# Designing a minibinder for RanBP2-type domain-containing protein

Target, RanBP2-type domain-containing protein: MKVFIGNSPTEAHIVQQQLKNEGILCEVRGEGVYTLRGEVPFDENTLPYVWLIDNKQHVKAKAIIAEWQEQLKADLEKRDWVCPRCNEVNEAQFGACWSCQALAPTEVSPT

Starting binder: SNPYIEAYIIQLIRDLISNAEWLIELIIMAANGDKESGYSPKEIREMIEDVIEDMKRSIKTIIQLLKQA

All structures and binding outcomes here are computed predictions, not laboratory measurements.

## The charged center and its neighbors

Step 1. Binder D15, on helix 1, forms a salt bridge with target R29, hydrogen-bonds to Y49 and rests against W51. What does the swap D15E do?

Prediction: Predicted binding is stronger, and E15 is carried forward. It keeps those contacts, packs against target Y49 and adds a salt bridge to K2. The longer side chain probably lets one carboxylate reach both positive groups.

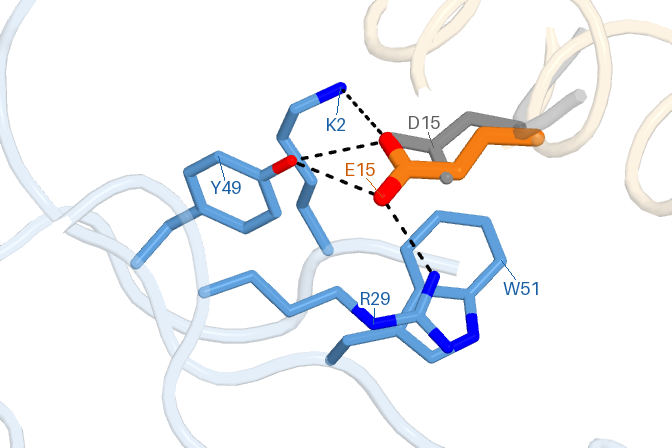
D15E beside target K2, R29, Y49 and W51, with the old side chain gray, the new one orange and target residues blue. These views use one predicted model apiece and draw its polar contacts as dashes; the text follows the consensus of the predictions, so the two can differ.

Step 2. Binder D54, on helix 2, lies against target K2, pairing with its charge and hydrogen-bonding to its backbone. What happens with D54A?

Prediction: The variant scores far below the best design so far. No reliable complex emerges, plausibly because alanine can make neither polar interaction.

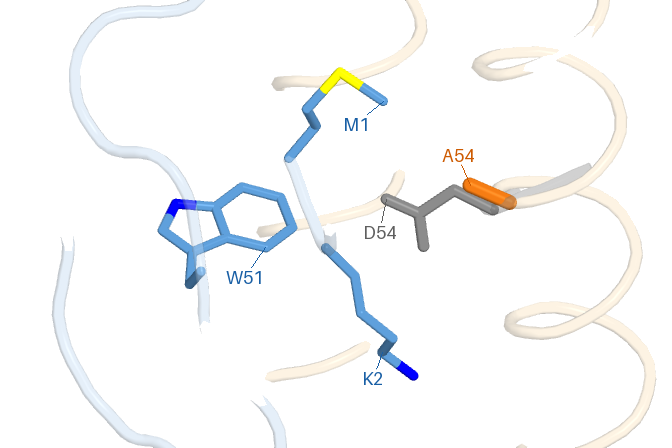
D54A near target M1, K2 and W51.

Step 3. On helix 1, Y4 touches target L36, I5 touches target V40, and E15 bridges target K2 and R29. How does Y4F+I5V+E15I fare?

Prediction: The predicted effect is strongly negative, and the binder's placement is uncertain. Losing the E15 charge is a likely cause, though the swaps are not separated.

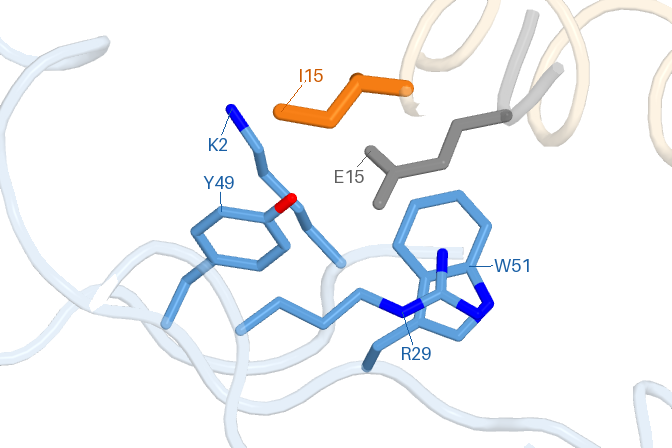
E15I among target K2, R29, Y49 and W51.

Step 4. N19 on helix 1 contacts target M1, while R57 on helix 2 leans on target I5. What about N19M+R57K?

Prediction: This is expected to be a much weaker binder. M19 reaches target W51 as well as M1, but K57 has no lasting contact. Binder E15 also loses its bridge to target K2, and binder D50 its hydrogen bond to target H58. These losses may outweigh the added packing.

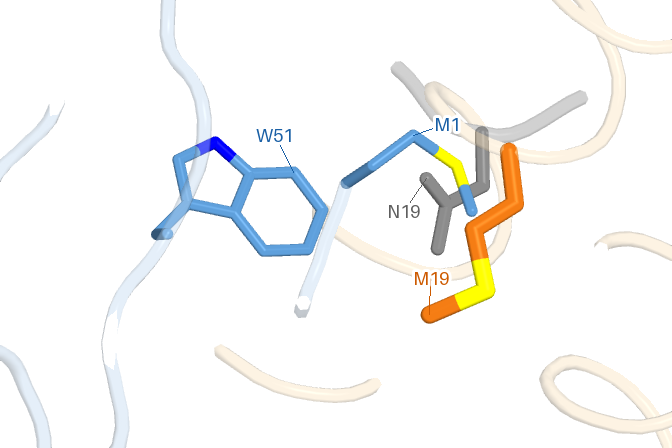
N19M next to target M1 and W51.

Step 5. Q11 and E15 on helix 1 both hydrogen-bond to target Y49, and E15 also makes its salt bridges. What follows from Q11A+E15M?

Prediction: Predicted binding is far weaker, with no dependable bound structure. Both replacements are nonpolar, which probably suits this polar patch poorly.

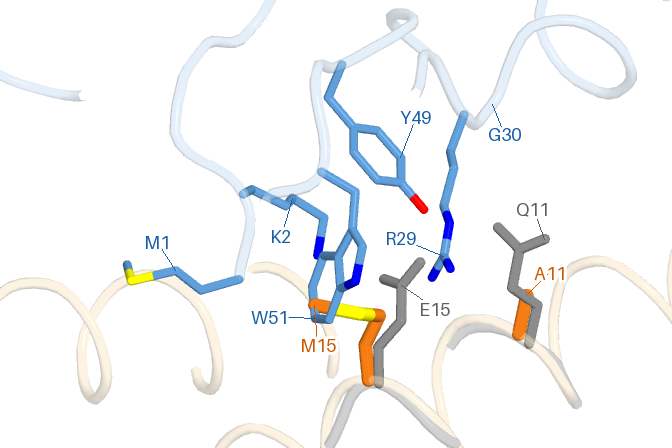
Q11A+E15M laid onto the earlier design's pose, near target K2, R29, Y49 and W51.

Step 6. Binder D54 holds target K2 by both side chain and backbone. What does D54Y do?

Prediction: It scores below the best design so far. The tyrosine spreads over target M1, K2, V3 and I5 and hydrogen-bonds to K62 and the V3 backbone. However, target K2 loses its salt bridges to binder positions 54 and 15, suggesting that charge pairing matters more here than broad contact.

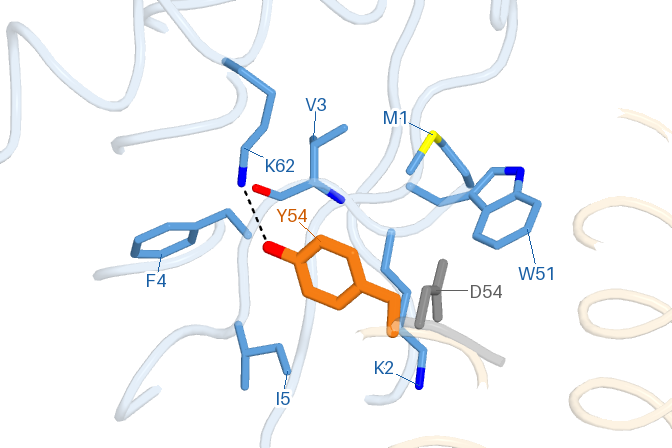
D54Y with target M1, K2, V3, I5 and K62.

Step 7. Y8 on helix 1 sits against target G30, V33 and Y49, while binder E15 and D54 share target K2. How does Y8Q+E15M+D54N fare?

Prediction: The combination is predicted to be very harmful, and no trustworthy arrangement is found. Removing both acids around target K2 could explain this, leaving the effect of Y8Q unknown.

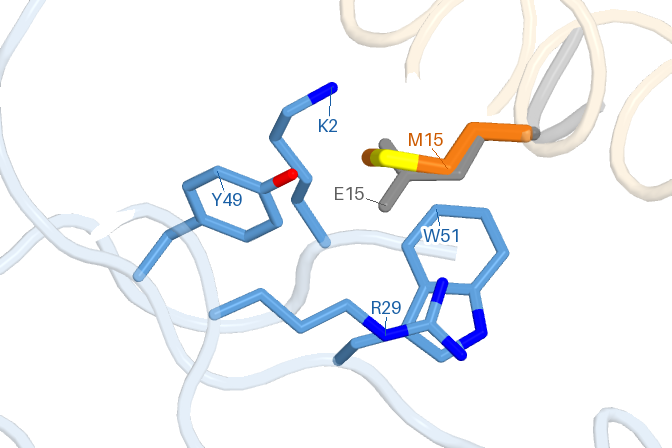
E15M laid onto the earlier design's pose, beside target K2, R29, Y49 and W51.

## The flanks of the interface

Step 8. W22 on helix 1 touches target N55 and K56 and hydrogen-bonds to H58, and binder R57 touches target I5. What happens with W22T+R57N?

Prediction: Predicted binding is much weaker. The new contacts cannot be read reliably, but the shorter side chains may fall short of their partners.

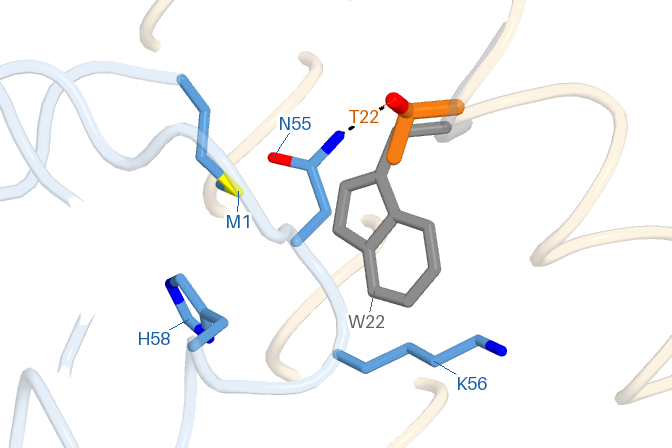
W22T near target M1, N55, K56 and H58.

Step 9. Toward the end of helix 2, Q64 hydrogen-bonds to target D43 and N45, and Q68 meets target P41. What does Q64M+Q68R do?

Prediction: The predicted effect is about neutral, and the swaps are not kept. Both new residues touch target P41, and R68 hydrogen-bonds to the backbone of target E39. These gains may simply offset the lost Q64 bonds.

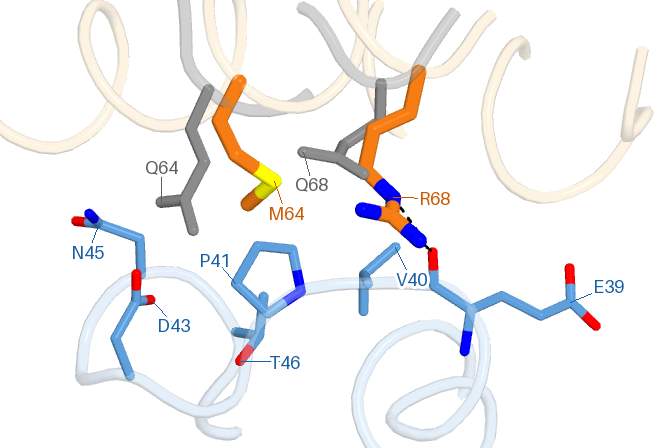
Q64M+Q68R alongside target E39, P41, D43 and N45.

Step 10. Binder E15 pairs with target K2 and R29, W22 meets target N55, K56 and H58, and R57 meets target I5. What about E15W+W22Q+R57K?

Prediction: The variant scores far below the best design so far and has no convincing binding position. It gives up a central charge and the ring at position 22, and either loss could contribute, as could R57K.

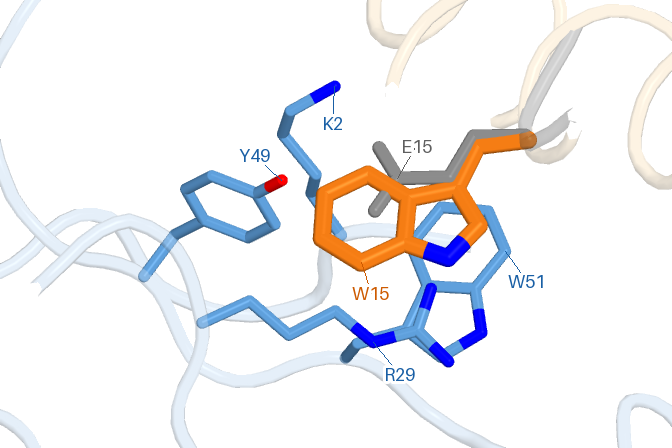
E15W laid onto the earlier design's pose, among target K2, R29, Y49 and W51.

Step 11. Binder Y4 rests on target L36, and binder W22 lies by target N55, K56 and H58. How does Y4N+W22Y fare?

Prediction: This is expected to be a stronger binder, and both swaps are kept. N4 only grazes target L36. Y22 fits against target M1, N55 and H58, hydrogen-bonding to H58 and the N55 backbone. A ring with a hydroxyl seems to suit this partly polar site, although Y4N may also contribute.

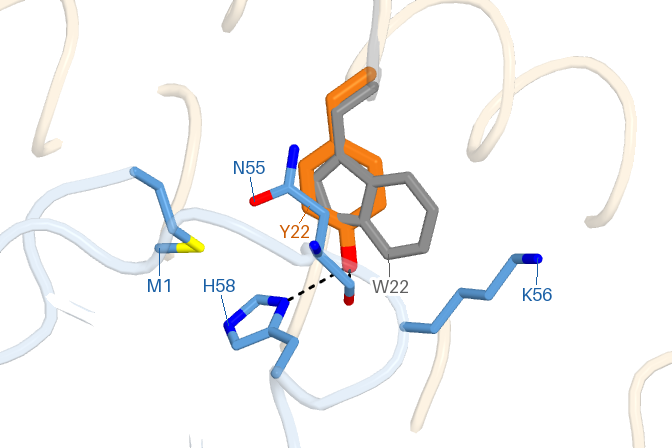
W22Y beside target M1, N55, K56 and H58.

Step 12. Binder Y22 now hydrogen-bonds to target N55 and H58, while Q68 touches target V40 and P41. What follows from Y22F+Q68P?

Prediction: The predicted effect is negative. F22 still touches target M1 and N55 but makes neither hydrogen bond, and P68 has no stable contact. The missing hydroxyl may be responsible, or proline may disturb the end of helix 2.

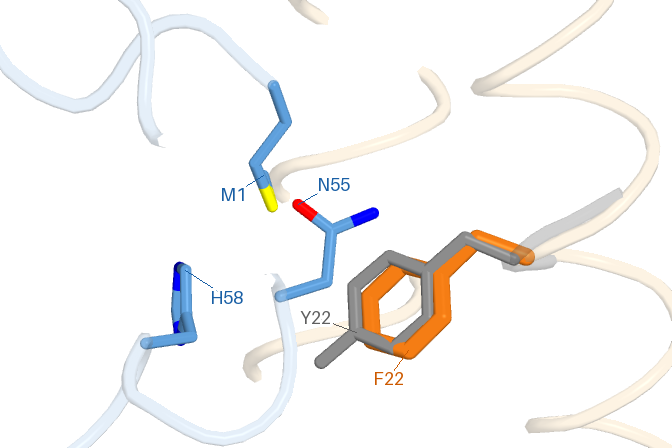
Y22F with target M1, N55 and H58.

Step 13. Binder Y8 covers target G30, V33 and Y49. On helix 2, L65 just brushes target V40, and Q68 meets target V40 and P41. What does Y8Q+L65F+Q68F do?

Prediction: It scores above the best design so far and takes its place. Q8 keeps contact with target V33 and hydrogen-bonds to Y49. F65 nestles among target V33, V40, N45 and T46, while F68 lies on target E39, V40 and P41. The rings probably cover this partly hydrophobic surface more fully, but no single swap can be credited.

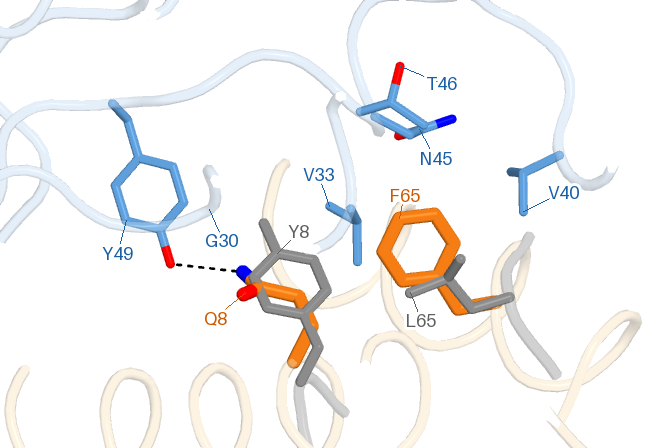
Y8Q+L65F near target V33, V40, N45, T46 and Y49.

## On and off the binding face

Step 14. A31, on helix 1, has no persistent contact with the target. What happens with A31L?

Prediction: The swap is predicted to be harmless but brings no clear gain, so it is not kept. Leucine finds no steady partner either, probably because this position lies away from the interface.

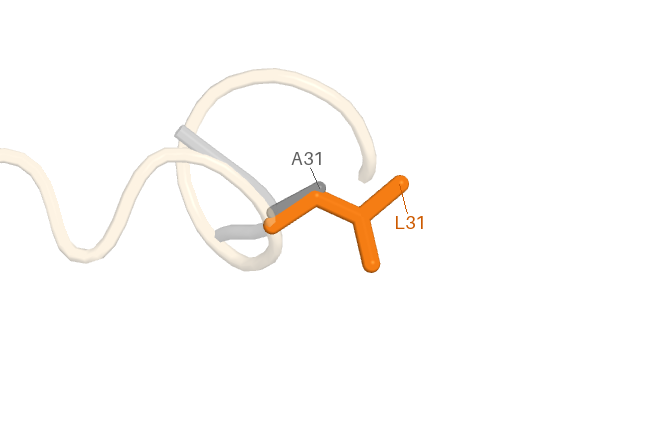
A31L, with no target residue close enough to be drawn.

Step 15. On helix 1, S18 skims target W51 and N55, and N19 touches target M1. On helix 2, S58 hydrogen-bonds to target K2. How does S18E+N19D+S58D fare?

Prediction: Predicted binding is weaker. E18 rests on target W51, D19 stays on target M1, and D58 forms a salt bridge with target K2, so the contacts do not explain the decline. One possibility is repulsion from crowding more acids near binder E15 and D54.

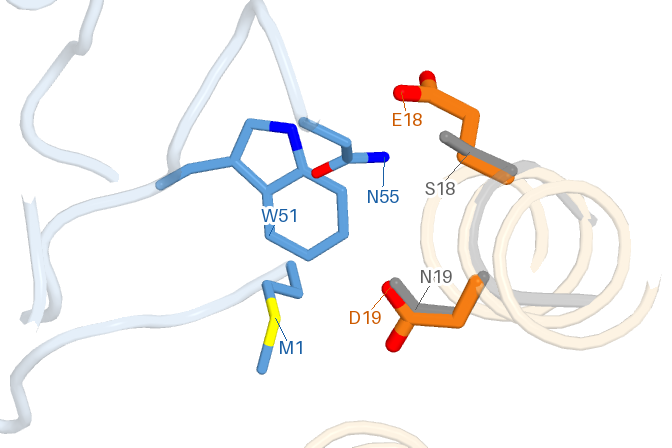
S18E+N19D beside target M1, W51 and N55.

Step 16. Along helix 2, S58 hydrogen-bonds to target K2, T61 touches and hydrogen-bonds to target N45, and F65 contacts target V33, V40, N45 and T46. What about S58D+T61S+F65L?

Prediction: The predicted effect is strongly negative. D58 pairs with target K2 and S61 bonds to the backbone of target N45, but L65 reaches only target V33 and V40. Hydrogen bonds from binder N4 to target G32 and from binder Q8 to target Y49 also vanish. The smaller side chains may loosen this flank, and S58D may add to the cost.

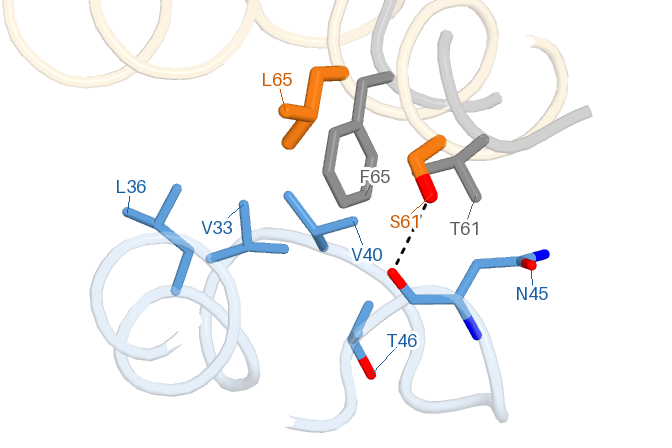
T61S+F65L near target V33, V40, N45 and T46.

## The interface as a whole

The best design overall comes from step 13 and carries Y4N+Y8Q+D15E+W22Y+L65F+Q68F. Its predicted binding is far stronger than that of the starting binder, and its interface is modelled with confidence.

Final binder: SNPNIEAQIIQLIRELISNAEYLIELIIMAANGDKESGYSPKEIREMIEDVIEDMKRSIKTIIQFLKFA

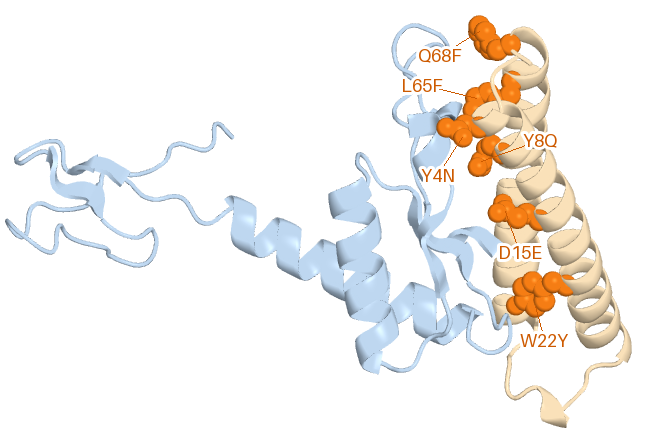
The whole final complex, with the target pale blue, the binder pale orange and side chains that differ from the start as orange spheres.

At the center, the predictions favor glutamate at binder position 15, long enough to reach target K2 and R29, and aspartate at 54 to hold target K2. Single swaps support both choices.

On the flanks, the evidence comes from combined swaps. It favors tyrosine at 22, packing and hydrogen-bonding at target N55 and H58, and phenylalanines at 65 and 68 around target V40. Polar N4 and Q8 accompany these gains, and binder R57 and T61 appear worth keeping.

The predictions argue against uncharged residues at 15 or 54, even when a larger side chain touches more of the target. More tentatively, they discourage adding acids together at 18, 19 and 58, removing the ring or hydroxyl at 22, shrinking the side chains at 61 and 65, and placing proline at 68.